The target is ethylmalonyl-CoA decarboxylase from Tetrapoda.

Target sequence: MLFANQRLPLISVSLVQGKAIGGGAEICTACDFRLMTEESEIRFVHKHMGIVPGWGGASRLIQIIGPRQALKLLSSAQGIHPEHALSIGLADDILSSTADKAMEEAQTWISSYTKGPAETIRAIKKVVTSGREHALVDSLRKEKDIFGTVWGGPVHLQALSKVLKRN

Starting minibinder: EPEKPYAMIIPIPLDSEDDDIELNPDGDAVGTKYLVILKTERKGKRRTHYYNFSTARQVFEFLDELAKQ

This is the structural model for those sequences.
């Protein structure tokens, strides 16, 4: 239940425009990407309530930034500002716009990763998700299976016909 | 040309200064809302859906249901 969002067929992005605290910080780890505006902040405050993240936020944080950085953030409950988040790999970019323009900027940002045939993008995400969830041997097997779902398909054949016609 | 589906999730704290954010017993910020925007494609038809949630639990339950489809 708590981890099914990594298997969404859609590329996902969190846009942090203010403070993402506690469960909000956990939601940020559940997206494929994190974009932060200049005055935004992520904070894992669970320690102050005598708890740990309840929605899988610690496990996902470890996968994103590694166990040493994750322990620092969880044990200190410190505020994570955009440049710090970027430097440790928690944020993928810092948006310079105000809140109203940040949505438009984020939509432009994600377009570089979502353009192209939807089934190709879905297959790419499945491969990456499999690599996060499985040991290497199982991941390689699943990657081959996912490759087989798109090789020789209509999108692939259309791309080949364009290349051959130019030659 | 295929549609470009994605999901965007936006935590929105309610009108408060940084120092005034209260925590509930689960460690979540009181008054934070979550806007979820889904751009989807079904049988060549593009749709944009907006969902508002009041808790992180609601967001995770929603995402879990989506992943099962």
């Amino acid at each position: 239940m708590l981890f099914a969002n990594q298997r969404l067929p859609l590329i996902s992005v969190s846009l942090v425009q203010g403070k993402a605290i506690g469960g909000g910080a956990e939601i940020c780890t559940a997206c494929d990407f994190r974009l932060m505006t200049e005055e935004s902040e992520i904070r894992f405050v669970h320690k102050h309530m005598g708890i740990v993240p309840g929605w899988g936020g610690a496990s996902r944080l470890i996968q994103i930034i590694g166990p040493r950085q994750a322990l620092k953030l969880l044990s200190s409950a410190q505020g994570i500002h955009p440049e710090h988040a970027l430097s440790i790999g928690l944020a993928d970019d810092i948006l310079s716009s105000t809140a109203d323009k940040a949505m438009e900027e984020a939509q432009t940002w994600i377009s570089s990763y979502t353009k192209g045939p939807a089934e190709t993008i879905r297959a790419i995400k499945k491969v990456v998700t499999s690599g996060r969830e499985h040991a290497l041997v199982d991941s390689l097997r699943k990657e081959k299976d996912i490759f087989g779902t798109v090789w020789g398909g209509p999108v692939h054949l259309q791309a080949l016909s364009k290349v051959l016609k130019r030659n | 040309e295929p549609e470009k589906p994605y999901a965007m999730i936006i935590p929105i704290p309610l009108d408060s200064e940084d120092d005034d954010i209260e925590l509930n017993p689960d460690g979540d910020a009181v008054g934070t809302k979550y806007l979820v925007i889904l751009k989807t494609e079904r049988k060549g038809k593009r749709r944009t859906h907006y969902y508002n949630f009041s808790t992180a639990r609601q967001v995770f339950e929603f995402l879990d249901e989506l992943a099962k489809q």

All structures and binding effects described here were computed, and none was measured.

## Variant 1

The binder substitution L66->M left predicted affinity about the same. In the binder's helix, leucine had rested against target L8, which methionine only grazed, so a snug fit here seemed unimportant.

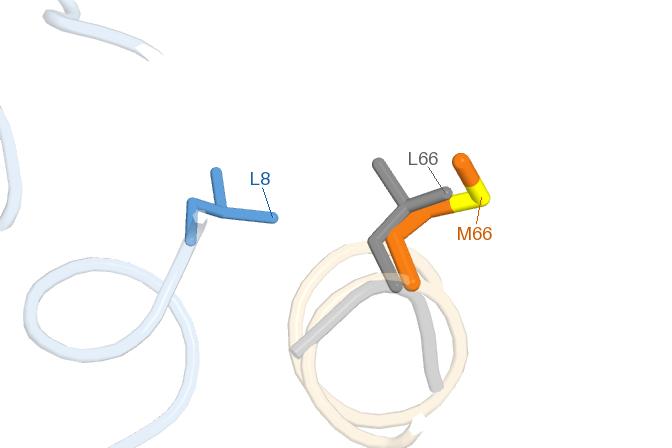
L66->M beside target L8, with the old side chain gray, the new one orange and target residues blue. Each close-up shows one of several predicted models, with close polar atoms joined by dashes; the text counts only contacts that most of the models share.

## Variant 2

A56->L made no real difference to predicted binding. This helix position kept target G23 and I27 and reached E26 and W55. The binder's D28 lost its hydrogen bond to the target G23 backbone, however, which may have offset the added packing.

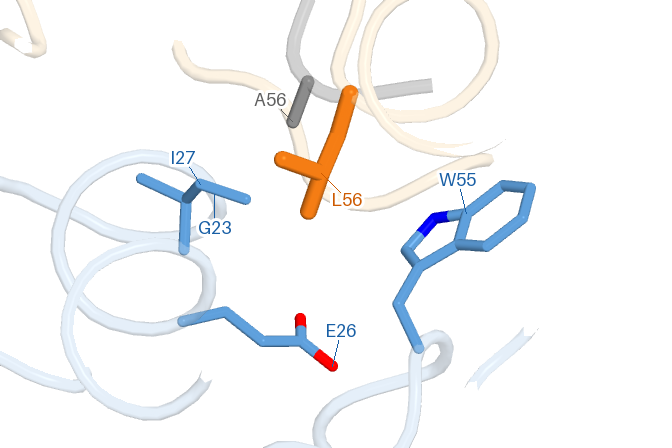
A56->L with target G23, E26, I27 and W55.

## Variant 3

K4->A/A7->R/M8->H/F60->T was a far poorer predicted binder, with no reliable placement on the target. Binder M8 had lain against target V13, L15 and A106, and F60 against I27, W55 and their neighbors. Polar replacements plausibly suited these largely hydrophobic surfaces badly, though no single substitution could be blamed.

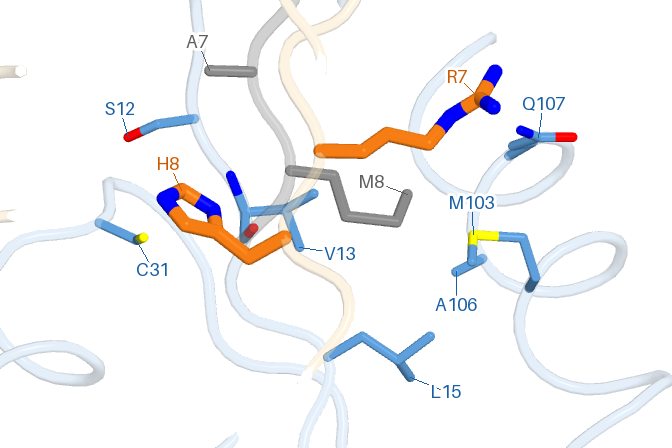
M8->H and A7->R, laid onto the earlier pose, near target S12, V13, L15 and M103.

## Variant 4

With I12->V/N24->D/G27->A/R57->K, predicted affinity increased, and this variant became the incumbent. The pose shifted, and the binder's first strand changed register, with Y6 replacing A7 in backbone pairing to target I11. Where binder I12 had made no stable contact, valine formed backbone hydrogen bonds with target L15 and Q17 and nestled against A20, G24 and C28.

Binder D24, like the asparagine, only brushed target M49, A27 lost the glycine's faint contacts, and K57 still met target W55. The new strand pairing may explain the gain, but its cause was not isolated.

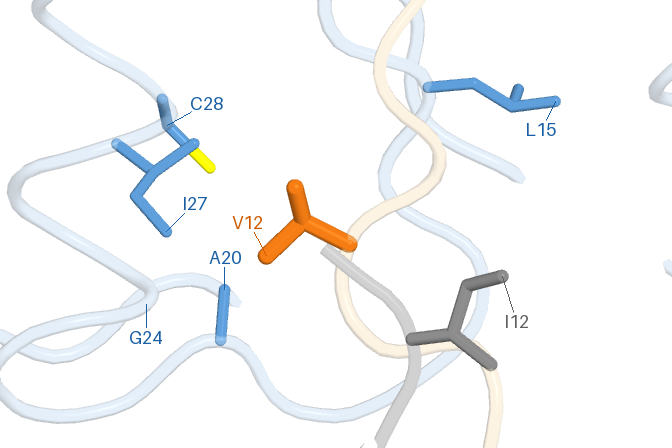
I12->V, with the old binder laid onto the new pose, among target L15, A20, G24 and C28.

## Variant 5

The modelled interface deteriorated sharply with Y6->Q/V12->S/D28->R/Y34->S. Binder Q6 kept its strand pairing but gave up the ring's packing against target T114, A118 and I121. Serine at 12 abandoned target A20, G24 and C28, and serine at 34 left G24 and I27. Position 28 had no lasting contact either way. The combined loss of nonpolar packing was the likely cost.

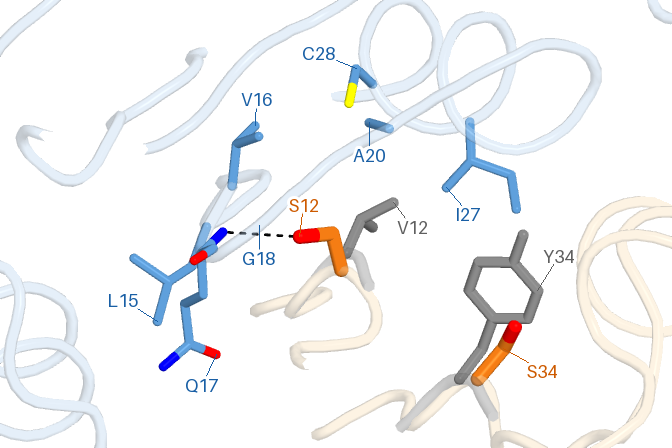
V12->S and Y34->S near target L15, Q17, A20 and I27.

## Variant 6

P13->R was expected to bind about as well as the incumbent. Late in the first strand, proline had touched target K19 and A20. Arginine lay against target Q17 instead, with no salt bridge to make use of its charge.

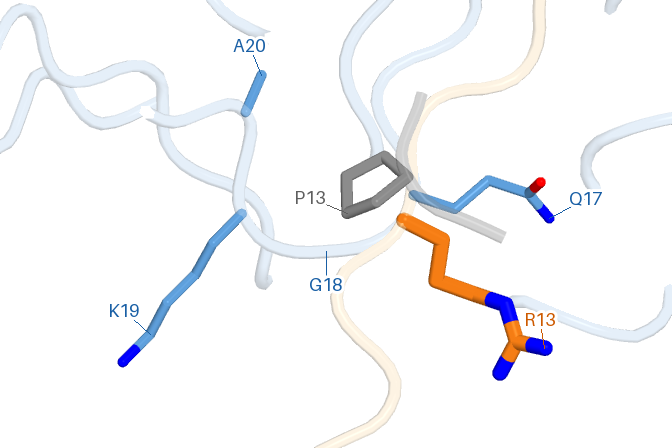
P13->R with target Q17, G18, K19 and A20.

## Variant 7

P11->A was a better predicted binder and became the incumbent. Proline had pressed against target M103, whereas alanine only skimmed L15, Q17 and M103, so the contacts did not explain the gain. Proline restricts the backbone and lacks an amide hydrogen, and removing it may have eased the paired strand.

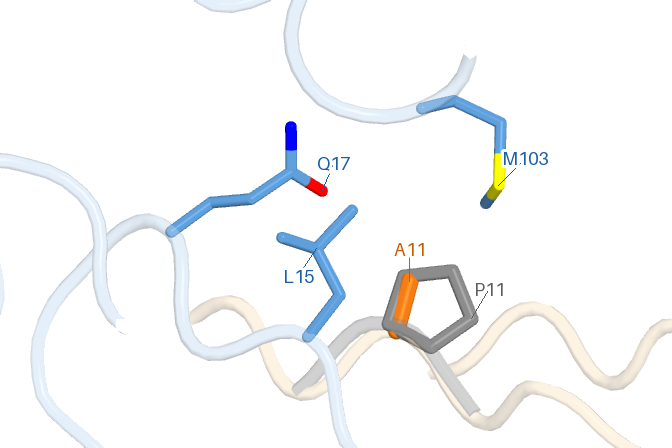
P11->A beside target L15, Q17 and M103.

## Variant 8

A7->K/I9->V/A56->L/L66->A was expected to hurt. Binder I9 had spanned target M103, A106, Q107 and I110, while the shorter valine reached only V13 and M103, and A66 scarcely met target L8. Binder K7 added a hydrogen bond to target T114, and L56 reached W55. Thinner packing at 9 was a plausible but unproven cause.

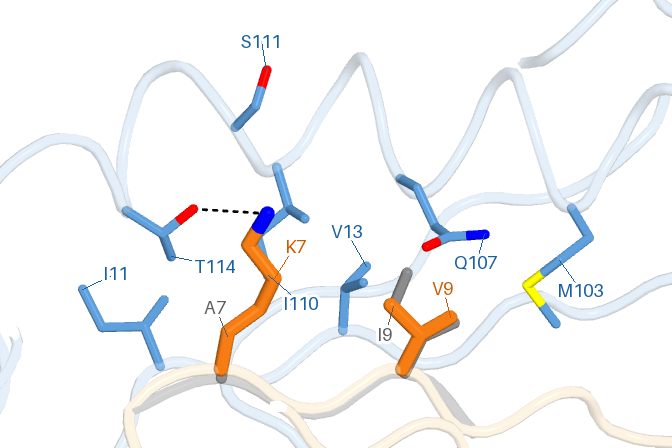
I9->V and A7->K near target V13, M103, I110 and T114.

## Variant 9

P13->R, now alongside A11, increased predicted affinity and was carried forward. Proline had made only glancing contact with target G18 and K19. Arginine again lay along target Q17, but this time also formed a salt bridge with D100, while binder D18 paired with target K19. Removing the nearby proline may have positioned the strand for these interactions, so a neutral substitution was worth revisiting once its surroundings changed.

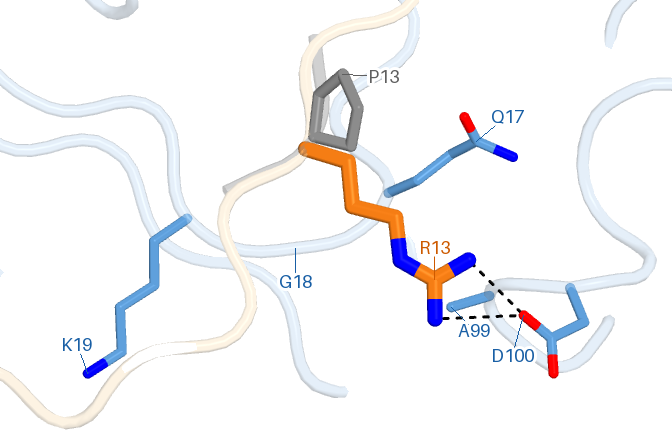
P13->R with target Q17, K19 and D100.

## Variant 10

Predicted binding held steady with V12->I. Both residues paired with the backbone of target L15 and Q17 and touched A20 and I27. Either branched side chain fitted, suggesting that valine's smaller size was not needed to sustain variant 4's gain.

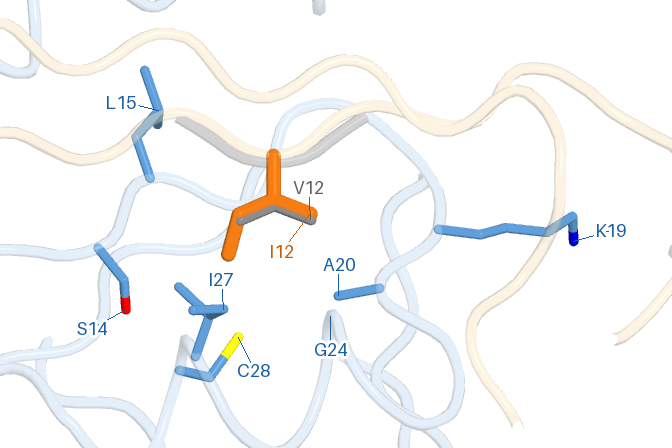
V12->I among target L15, A20 and I27.

## Variant 11

A7->E/A11->N/R13->N/A27->G left the modelled interface no better or worse. Binder N13 lost the salt bridge to target D100, and G27 lost contact with target H46. New hydrogen bonds may have compensated, from binder E7 to target T114 and from binder N11 to target L15 and Q17.

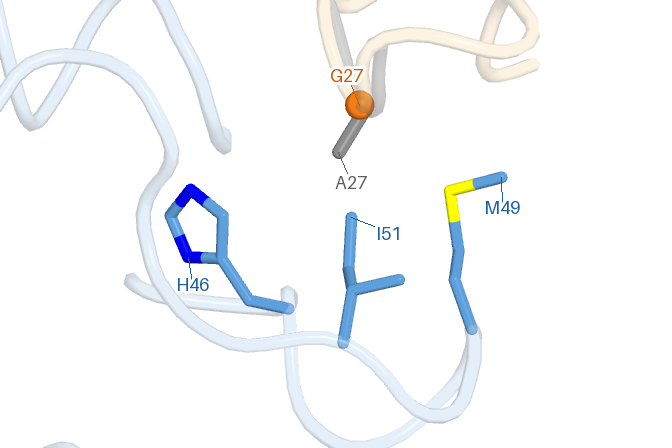
A27->G near target H46, M49 and I51.

## Variant 12

A67->H had little effect on predicted affinity. Near the end of the helix, alanine had been at the edge of target A4 and L8, and histidine settled against F3 and L8. Extra contact at this rim apparently offered little.

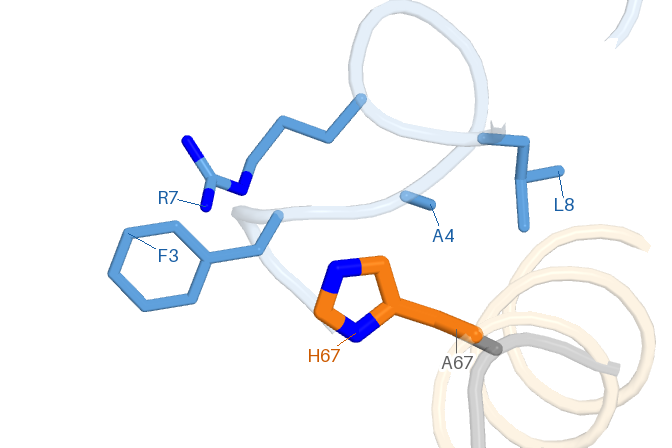
A67->H with target F3, A4, R7 and L8.

## Variant 13

A56->Y was expected to be a weaker binder. Tyrosine added target I27 to alanine's contacts with G23 and W55, but the binder's L14 and D18 lost their backbone pairing and salt bridge, respectively, with target K19. Since leucine had been tolerated earlier, the larger, stiffer ring may have displaced the nearby loop and strand.

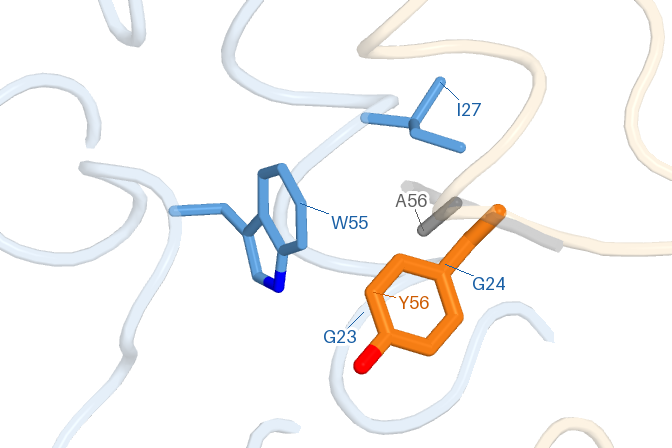
A56->Y with target G23, I27 and W55.

## Variant 14

F60->Y was expected neither to help nor to hurt. The helix's ring stayed against target I27 and W55, and tyrosine hydrogen-bonded to R60 and the E26 backbone. These bonds may only have repaid the cost of burying a hydroxyl and losing contact with target A30.

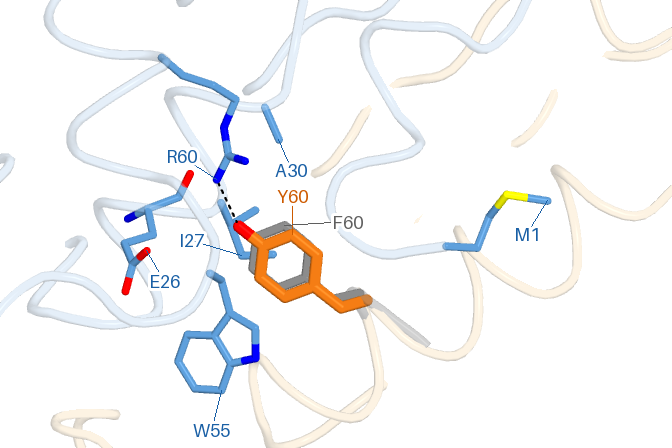
F60->Y among target E26, I27, A30, W55 and R60.

## Variant 15

With E41->I, predicted affinity was essentially unchanged. This second-strand position still touched target A118 but no longer hydrogen-bonded to its backbone, so that bond appeared dispensable.

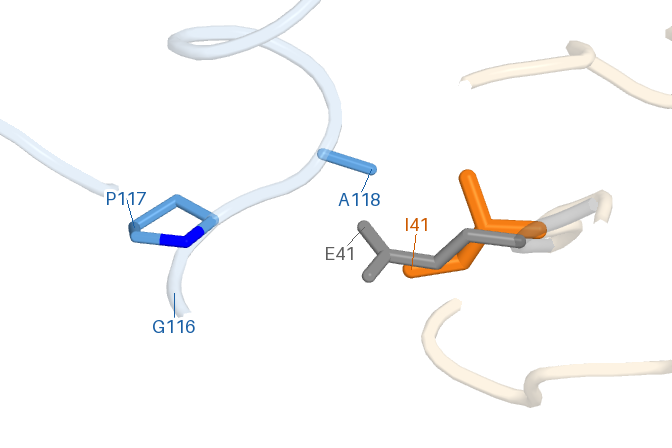
E41->I beside target G116, P117 and A118.

## Variant 16

R13->D decreased predicted affinity. Aspartate stayed against target Q17 but lost the salt bridge to D100, and binder D18 lost its own to target K19. Asparagine had been tolerated in variant 11, albeit with other substitutions, so placing a negative charge near target D100 may have added to the cost.

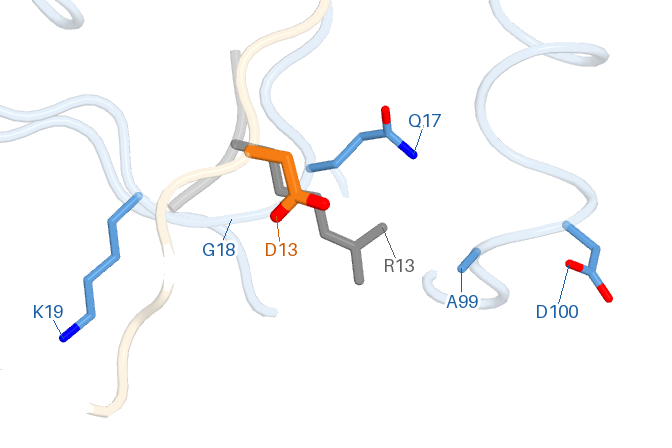
R13->D with target Q17, K19 and D100.

## Variant 17

Y6->I/M8->Y/I9->M/D28->H was a poorer predicted binder. Binder I6 kept only target A118, losing T114, I121 and the backbone pairing with I11, while M9 traded target M103 and I110 for A106. Binder Y8 retained its pairing and added target L8, and position 28 remained marginal. The losses at 6 and 9 were the likeliest causes, though neither was tested alone.

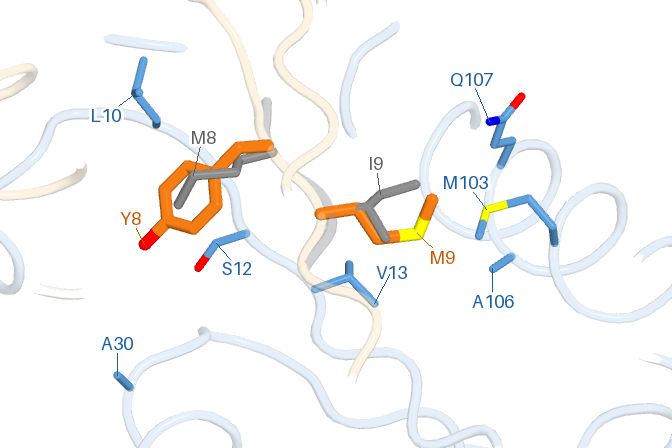
M8->Y and I9->M near target L10, S12, M103 and A106.

## The final design

Variant 9 was the best overall and a far better predicted binder than the start. It carried P11->A/I12->V/P13->R/N24->D/G27->A/R57->K.

Final sequence: EPEKPYAMIIAVRLDSEDDDIELDPDADAVGTKYLVILKTERKGKRRTHYYNFSTAKQVFEFLDELAKQ

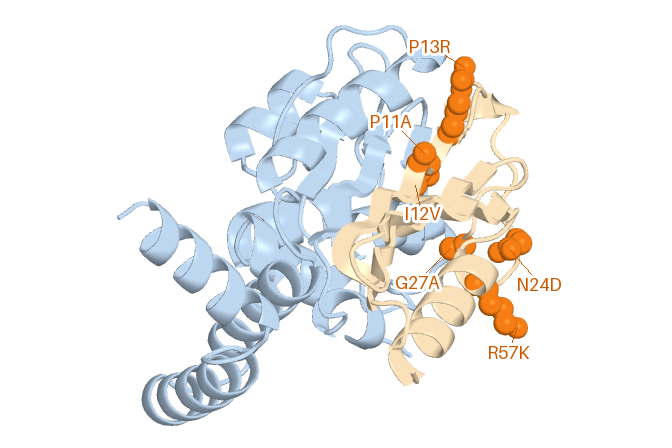
The final complex, with the target pale blue, the binder pale orange and side chains that differ from the start as orange spheres.

## What the target wants

The predictions favored a binder strand paired along target I11 to K19 through the backbones of binder positions 6, 8, 10, 12 and 14. On that strand they favored alanine over proline at 11, valine or isoleucine at 12 and, with A11 present, arginine at 13 facing target D100. Binder Y6, against target T114, A118 and I121, and binder I9, against target M103 and I110, looked worth keeping, although that evidence came only from combined substitutions.

Around target I27 and W55, the favored designs kept binder Y34, phenylalanine or tyrosine at 60, and alanine at 56, where leucine was tolerated. Binder positions 41, 66 and 67 accepted the single substitutions tried without benefit. The predictions argued against aspartate at 13, tyrosine at 56, and replacing several of the interface's hydrophobic side chains with polar ones at once.